Reading a minibinder's interface with a mosquito globin

The target, a globin domain-containing protein from Culicidae: MDESGLTGKQKITLLSAWGLLKQESSLHGRNMMFLLFREHPRYLPYFDFSSDSTNSNLADNKSFHLHAVNVMGAIGTLIECGLNDPEVFRKKLFHLVEVHKARGVTPLDVQLFSEIITDYLVEVLGRQAANSLADALGKLFDQFAEAFAYQD

The starting binder, 69 residues long: MSEEYREAVADLMFEDARREARKLYSEFLGKPEDPTDEELVEFLRSSDGPGYYDGDFFGVFIERVEERR

Backbone model:
């Protein structure tokens, strides 16, 4: 176990699963964000998708697609850095905290998004495969949430 | 951790972001031809809203390409 708090098995599981998901990053990222907005509509104003319509029109919005891919890529970067380079991992976490604090995001919001990701993974991969991933992602997002305290 | 390893990881992150940018470029512009890195940056920056943030997934690609100019 290293600075990430993940076991070697959890690291391999995360790398393998995220590698498959990122083959279709736009699809999976958008589905996760759709699930977030459907379950918690209050988060939609946190993003300035210059859409002249409702959430249903996000499917054609370029900024939404870019953000969805960016979210998937950012998580992938955290997994890669957290497994291999603790210094880069901390720098990426602190940057993410800075960006999200500026928008009013709290550690509780971070944990809530982790739950959304877990729900999506159960849908796509099945419960048994997703349970191992949920534990590993939960540890990762716990560190993200904890990093909010260190920047104050 | 060795400098060669950190450079290899940085290169993989750049290539990952480039690959994803190319997919979105093709999807939204309907252009099957290979765009240049500079065309990809212009595509990424022409978003109507917050498609990315500095230092994030696409930000790494954008910053490296723009430093070459």
């Amino acid at each position: 176990m290293d600075e990430s708090g993940l076991t070697g098995k959890q690291k391999i599981t995360l790398l393998s699963a995220w590698g498959l998901l990122k083959q279709e990053s736009s699809l999976h990222g958008r589905n996760m964000m759709f699930l977030l907005f459907r379950e918690h509509p209050r988060y939609l104003p946190y993003f300035d998708f210059s859409s002249d319509s409702t959430n249903s029109n996000l499917a054609d919005n370029k900024s939404f697609h870019l953000h969805a891919v960016n979210v998937m890529g950012a998580i992938g970067t955290l997994i890669e850095c957290g497994l291999n380079d603790p210094e880069v991992f901390r720098k990426k976490l602190f940057h993410l905290v800075e960006v999200h604090k500026a928008r009013g995001v709290t550690p509780l919001d971070v944990q809530l998004f982790s739950e959304i990701i877990t729900d999506y993974l159960v849908e796509v991969l099945g419960r048994q495969a997703a349970n191992s991933l949920a534990d590993a992602l939960g540890k990762l997002f716990d560190q993200f949430a904890e990093a909010f305290a260190y920047q104050d | 951790m060795s400098e060669e390893y950190r450079e290899a990881v940085a290169d993989l992150m750049f290539e990952d972001a480039r690959r994803e940018a190319r997919k979105l470029y093709s999807e939204f512009l309907g252009k099957p031809e290979d765009p240049t890195d500079e065309e990809l940056v212009e595509f990424l920056r022409s978003s109507d809203g917050p498609g990315y943030y500095d230092g994030d997934f696409f930000g790494v690609f954008i910053e490296r390409v723009e430093e070459r100019r």

The site centres on a target helix bearing Lys62, His65, Leu66, Val69 and Asn70, flanked by charged residues such as Lys22, Asp85 and Glu87. The binder meets it with three helices and the loop between its second and third. Every structure and binding outcome here is computed, not measured. Each round alters the parent sequence, the best design so far, and only an improvement replaces it.

Should K23H/S47M/Y52N/F58Q be considered a gain-of-binding variant? Binder Lys23 hydrogen-bonds to the backbone of target Gln23, and Ser47 to target Ser63. Binder Tyr52 grazes target Asn70, while Phe58 rests on target Leu66, Val69 and Asn70. No, predicted binding falls sharply, with no reliable placement of the binder. Polar glutamine may suit that greasy patch poorly, but the changes cannot be separated.

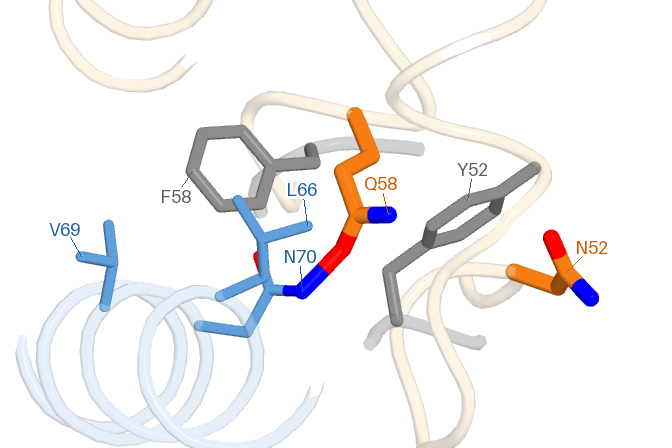
Binder F58Q and Y52N near target Leu66, Val69 and Asn70, with old side chains gray, new ones orange and target residues blue. Here and below, any dashes link polar atoms that lie close in one sampled model; the description keeps to bonds found in a majority of the models.

A quick check on Y52Q/F57W: gain, loss, or wash? Binder Tyr52 only brushes the target, whereas Phe57, in the third helix, lies against target Asn70 and Gly73. A large predicted loss, with the docking uncertain. Glycine leaves a shallow surface that a ring can cover, and tryptophan may be the wrong shape for it.

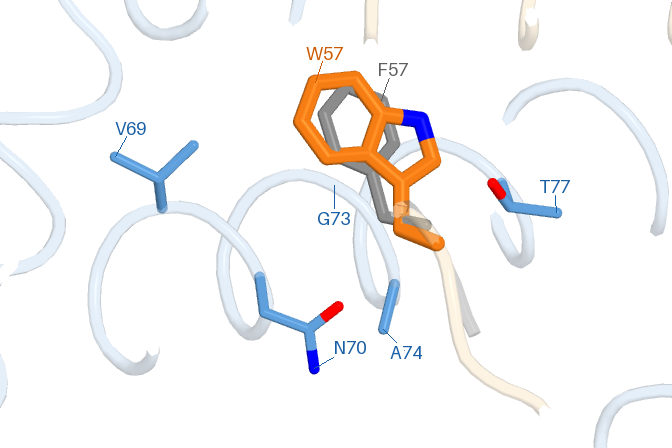
Binder F57W near target Val69, Asn70 and Gly73.

What's the binding verdict on Y5R/E27R/F58V? In the binder's first helix, Tyr5 and Glu27 skim target Asn84 and His65 respectively; Phe58 covers the target's Leu66 patch. Strongly unfavorable in the model, which settles on no pose. Valine may reach too little of the patch, though the added positive charge could also matter.

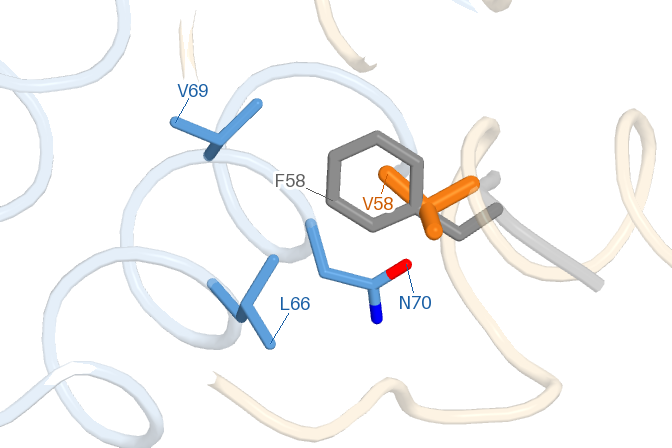
Binder F58V, overlaid on the parent's pose, near target Leu66, Val69 and Asn70.

Would Y5F/M13L/K31A disrupt binding to the target? Binder Met13 leans on target Thr77, Tyr5 is marginal, and the loop residue Lys31 has no lasting contact. Yes, predicted binding is badly disrupted, and no dependable complex emerges. Branched leucine might fit worse than flexible methionine, but the contacts do not explain so large a drop.

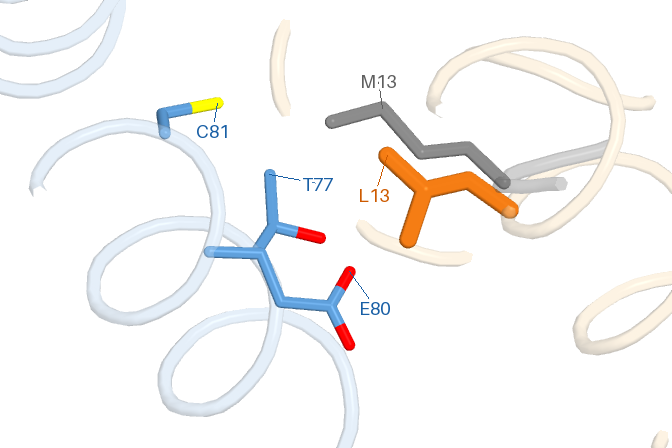
Binder M13L near target Thr77, Glu80 and Cys81.

Does R6Q/D16E/E27M/F28W count as a gain? Binder Arg6 forms salt bridges with target Asp85 and Glu87, and Asp16 with target Lys22. Binder Glu27 grazes target His65, and Phe28 sits against target Asn61, Lys62 and His65. No, it is predicted to bind far more weakly, in no clear orientation. Glutamine cannot keep Arg6's charge pairing, and tryptophan may crowd the end of the first helix.

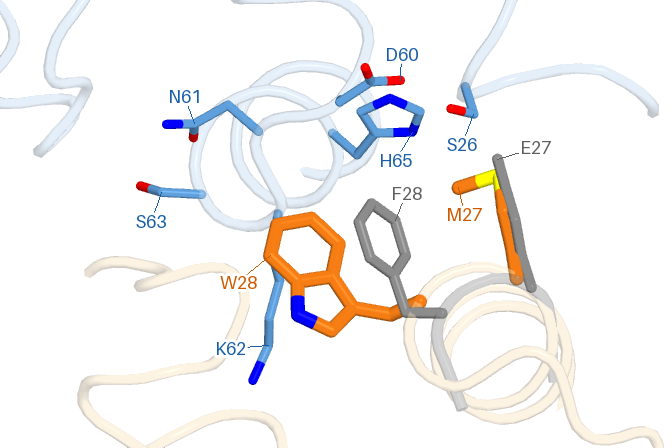
Binder F28W and E27M, overlaid on the parent's pose, near target Asn61, Lys62 and His65.

Is K23F/F43W a gain, a loss, or a wash? Binder Lys23 bonds to the backbone of target Gln23, and Phe43, in the second helix, meets target Lys62 through packing and a backbone hydrogen bond. A steep computed loss, without a trustworthy pose. Phenylalanine cannot donate lysine's hydrogen bond, and tryptophan adds bulk, so either could contribute.

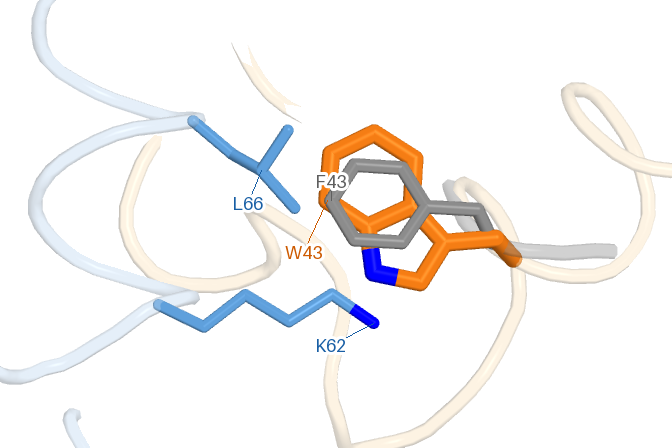
Binder F43W, overlaid on the parent's pose, near target Lys62 and Leu66.

What's the verdict on K23E/F57M? These changes replace the binder's hydrogen-bond donor to target Gln23 and its ring over target Gly73. Unfavorable: much weaker predicted binding, with the placement unresolved. Glutamate offers a backbone carbonyl no donor, and methionine lacks a flat face, though neither change is tested alone.

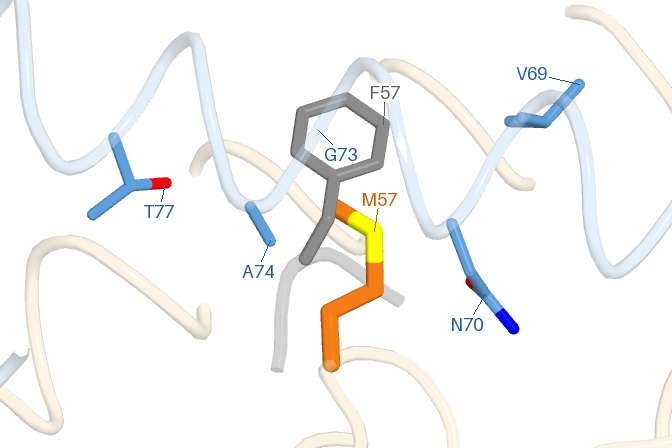
Binder F57M near target Val69, Asn70 and Gly73.

Would D16A/F28Y disrupt binding? Binder Asp16 pairs with target Lys22, and Phe28 nestles beside target Lys62 and His65. Yes, the model predicts a severe loss and cannot place the binder with confidence. Alanine gives up the salt bridge, while tyrosine's hydroxyl may find no partner in a snug spot.

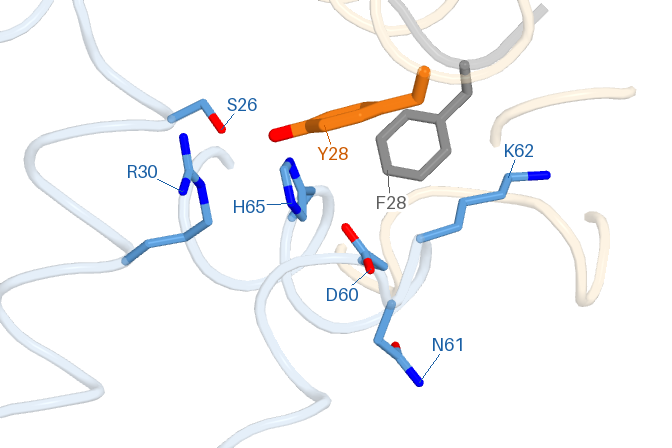
Binder F28Y, overlaid on the parent's pose, near target Asn61, Lys62 and His65.

Should Y5W/S47P/Y53P/D54N be considered a gain? Binder Tyr5 is peripheral. In the binder's loop, Ser47 bonds to target Ser63, Tyr53 lies on target Val99 and Arg103, and the Asp54 backbone bonds to target His95. No, predicted binding drops heavily, and the pose is in doubt. Prolines restrict the backbone and may distort this loop, besides removing a hydroxyl and a ring that touch the target.

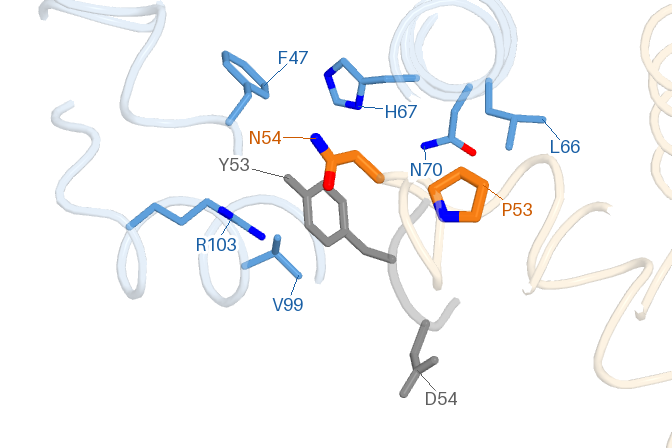
Binder D54N and Y53P, overlaid on the parent's pose, near target Asn70, Val99 and Arg103.

A quick check on D56L/F57T/F58Y: gain, loss, or wash? All three binder residues touch and hydrogen-bond to target Asn70, the phenylalanines through their backbones. A large modelled loss, with no convincing complex. Threonine shrinks the cover over target Gly73 and tyrosine brings a hydroxyl to a nonpolar patch; either may be costly.

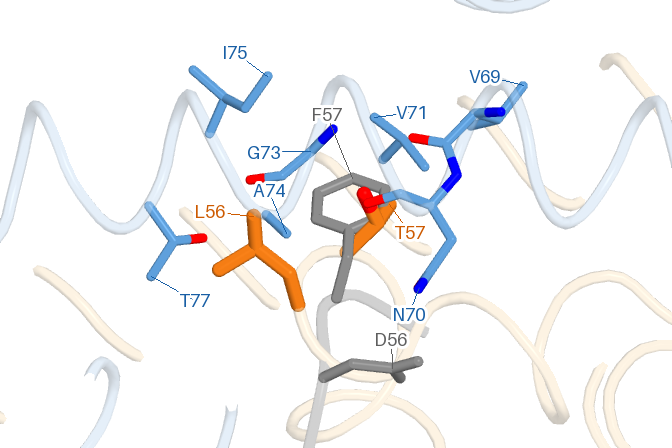
Binder D56L and F57T, overlaid on the parent's pose, near target Asn70, Gly73 and Ala74.

What's the binding verdict on A21L/Y52Q/D56L? Binder Ala21, in the first helix, makes no regular contact, Tyr52 brushes target Asn70, and Asp56 hydrogen-bonds to it. Favorable: stronger predicted binding, and this becomes the parent sequence. Binder Leu56 reaches target Ala74, Leu78, Lys92 and Leu96, while Leu21 and Gln52 graze target Leu66 and Arg103 respectively. New nonpolar burial plausibly helps, although no change is isolated. Y52Q and D56L both appeared in earlier losses, which casts suspicion on their companions at binder positions 57 and 58.

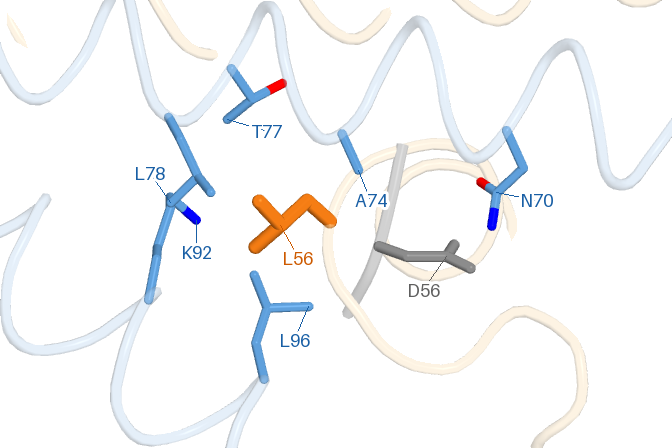
Binder D56L among target Ala74, Leu78, Lys92 and Leu96.

Would F28L disrupt binding? Binder Phe28 now spans target Asp60, Asn61, Lys62 and His65. Yes, predicted binding weakens. Leucine keeps only Lys62 and His65, and binder Leu24 and Leu44 lose contact with target His65 and Leu66 respectively. This lone change suggests that the ring's breadth matters, while the tryptophan and tyrosine variants give no sign that more bulk helps.

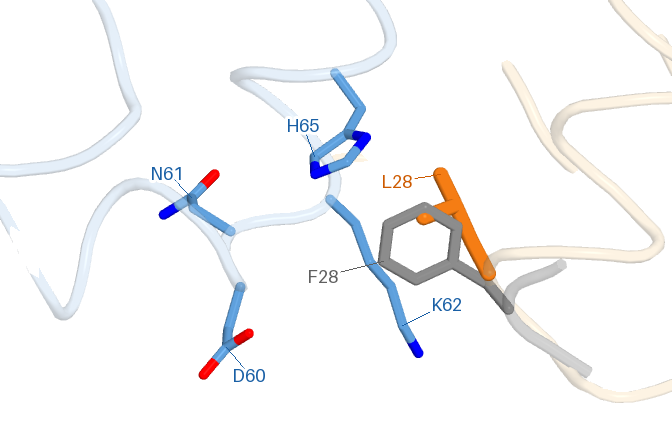
Binder F28L near target Asp60, Asn61, Lys62 and His65.

Is Y53F a gain-of-binding variant? Binder Tyr53 now lies against target Leu66 and Asn70. No, predicted binding is essentially neutral, so tyrosine stays. Phenylalanine touches the same residues, suggesting that the hydroxyl adds little here.

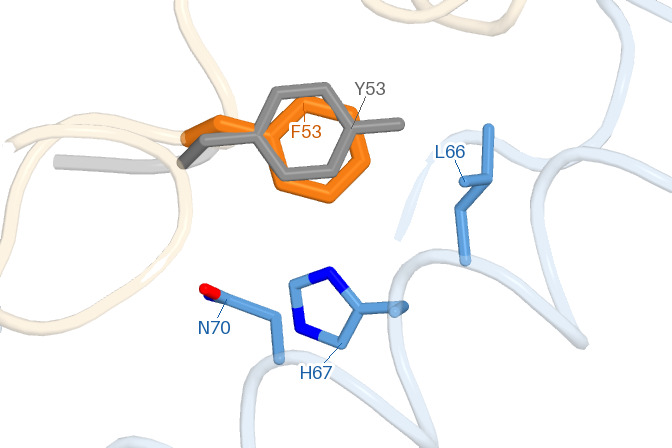
Binder Y53F near target Leu66, His67 and Asn70.

Is R6K/L24R/D48L/F57V a gain, a loss, or a wash? Binder Arg6 pairs with target Asp85 and Glu87, and Leu24 touches target His65, Leu66 and Val69. Binder Asp48 meets target Ser51, and Phe57 covers target Asn70 and Gly73. A major predicted loss, leaving the docking unsettled. Arginine at position 24 would push charge into a largely nonpolar contact, and the Phe57 ring is again missing, but the blame cannot be apportioned.

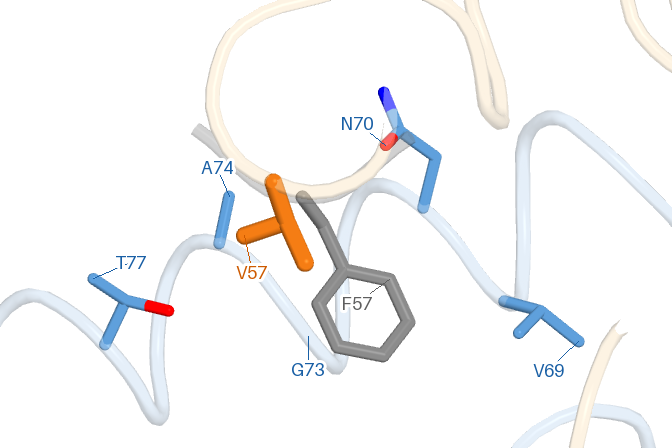
Binder F57V, overlaid on the parent's pose, near target Val69, Asn70 and Gly73.

What's the verdict on Y5L/S47A? In this parent, binder Tyr5 packs and hydrogen-bonds with target Asn84, and the Ser47 backbone bonds to target Ser51. Unfavorable: weaker predicted binding. Binder Leu5 has no lasting contact, Ala47 settles against target Lys62 and Ser63, and the Phe43 backbone loses its bond to target Lys62. The new packing apparently does not repay the lost hydrogen bonds.

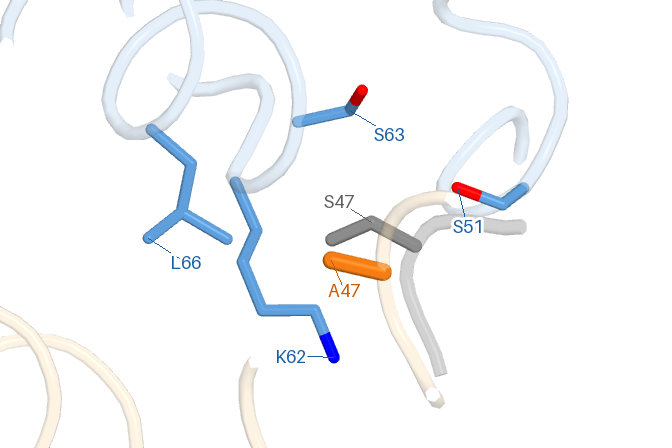
Binder S47A near target Ser51, Lys62 and Ser63.

Would S47V/D54S/L56F disrupt binding? In the binder's loop, Ser47 bonds through its backbone to target Ser51, Asp54 skims target His95 and Val99, and Leu56 sits among target Ala74, Leu78, Lys92 and Leu96. Yes, and the predicted loss is large. Binder Val47 keeps that bond and adds target Lys62 and Leu66, Ser54 loses touch, and Phe56 contacts only target Leu96 and Val99. The ring may not fit leucine's niche, though the binder's Phe43 bond to target Lys62 also disappears again.

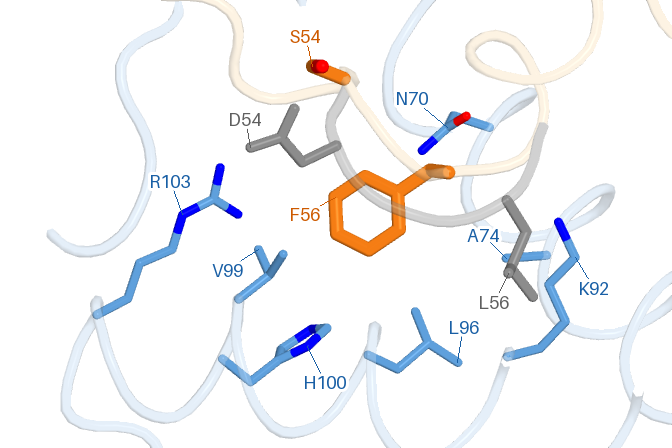
Binder L56F and D54S near target Ala74, Lys92, Leu96 and Val99.

Should D48P/F58L be considered a gain? Binder Asp48 touches target Ser51, and Phe58 rests on target Leu66, Val69 and Asn70. Yes, it gains predicted binding, and both changes carry forward. Binder Leu58 preserves that packing and the backbone bond to target Asn70, while Pro48 grazes target Ser63. Binder Gln52 gains a hydrogen bond to target His67, though Leu56 leaves target Ala74. Proline may steady the loop, and leucine may supply nonpolar reach that glutamine and valine lack without tyrosine's hydroxyl, but the credit cannot be divided.

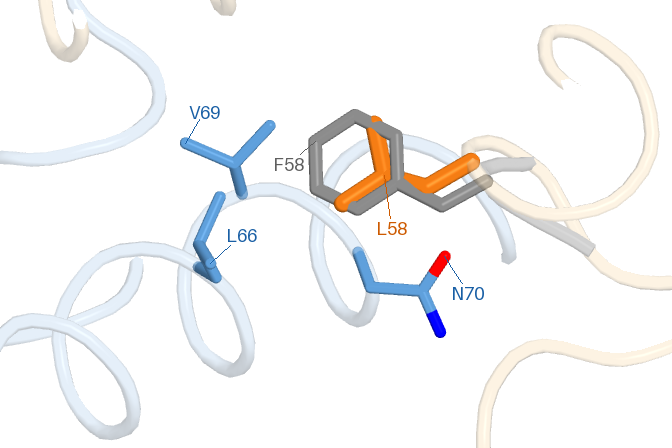
Binder F58L near target Leu66, Val69 and Asn70.

A quick check on Y53F in this parent: gain, loss, or wash? Binder Tyr53 now contacts target His67 and Asn70. A predicted gain, and the change is kept. Phenylalanine holds both contacts and adds target Leu66. The earlier parent's tyrosine already reached Leu66, which may explain why the same change makes no difference there.

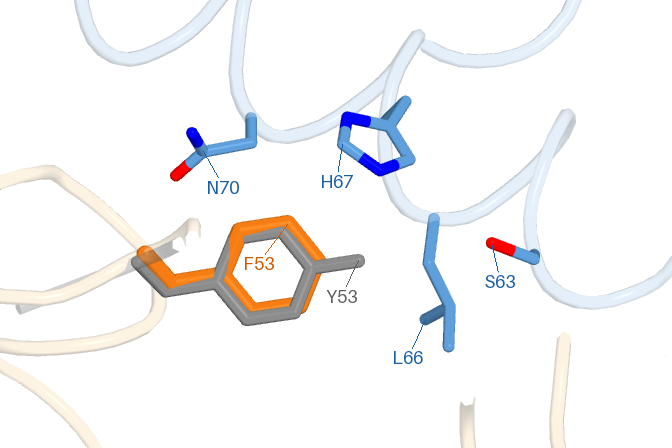
Binder Y53F near target Ser63, Leu66, His67 and Asn70.

What's the binding verdict on L12R/G30D/P50S/V60D? Binder Leu12 and Val60 lie in helices, Gly30 and Pro50 in loops, and none touches the target consistently. Favorable: stronger predicted binding, so all are retained. Only binder Arg12 reaches the target, forming a salt bridge with Glu80 despite nearing the like-charged Lys22. Binder Gly49 and Gln52 also gain hydrogen bonds to the backbone of target Asp48, while binder Asp54 loses its bond to target His95. The salt bridge and an adjusted loop are both plausible contributors.

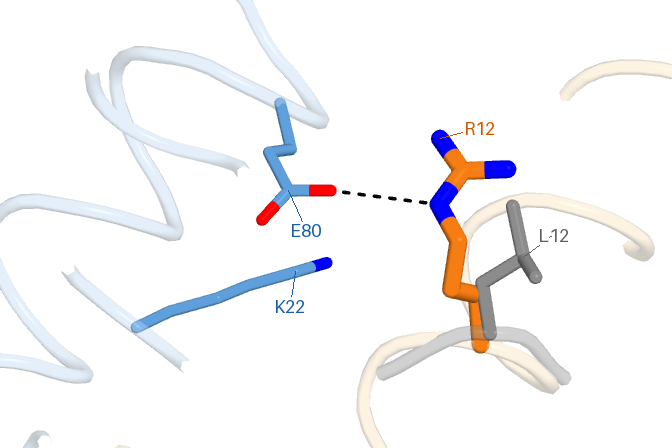
Binder L12R near target Lys22 and Glu80.

The best design overall, with a confidently modelled interface and far better predicted binding than the start: MSEEYREAVADRMFEDARRELRKLYSEFLDKPEDPTDEELVEFLRSSPGSGQFDGLFLGDFIERVEERR

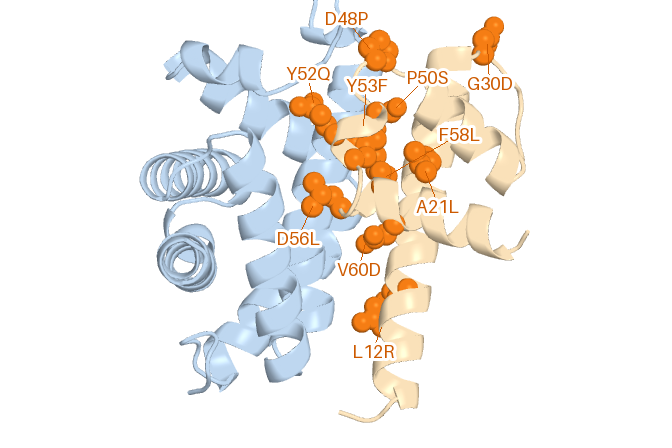
The final complex, with the target pale blue, the binder pale orange and side chains that differ from the start as orange spheres.

The predictions favor a nonpolar core against the target's central helix. Binder Phe53, Phe57 and Leu58 surround target Asn70, the latter pair bonding to it through their backbones, while binder Leu24 and Leu44 help cover target Leu66. Phenylalanine is preferred over leucine at binder position 28, beside target Lys62 and His65. It also looks safest at 57, although replacements there are only tested in combination. Leucine appears preferable to phenylalanine at 56, but its contacts do not persist in the final model.

Around that core, the predictions favor matched polar partners: binder Arg6 with target Asp85 and Glu87, Arg12 with target Glu80, and Asp16 with target Lys22. Binder Lys23 bonds to the backbone of target Gln23, and Gln52 to target His67 and the backbone around target Asp48. They argue against charged or polar groups in the nonpolar core, larger rings at binder positions 28, 43 and 57, and surrendering established salt bridges or hydrogen bonds without compensation. Most of these cautions rest on combined changes, so they remain inferences.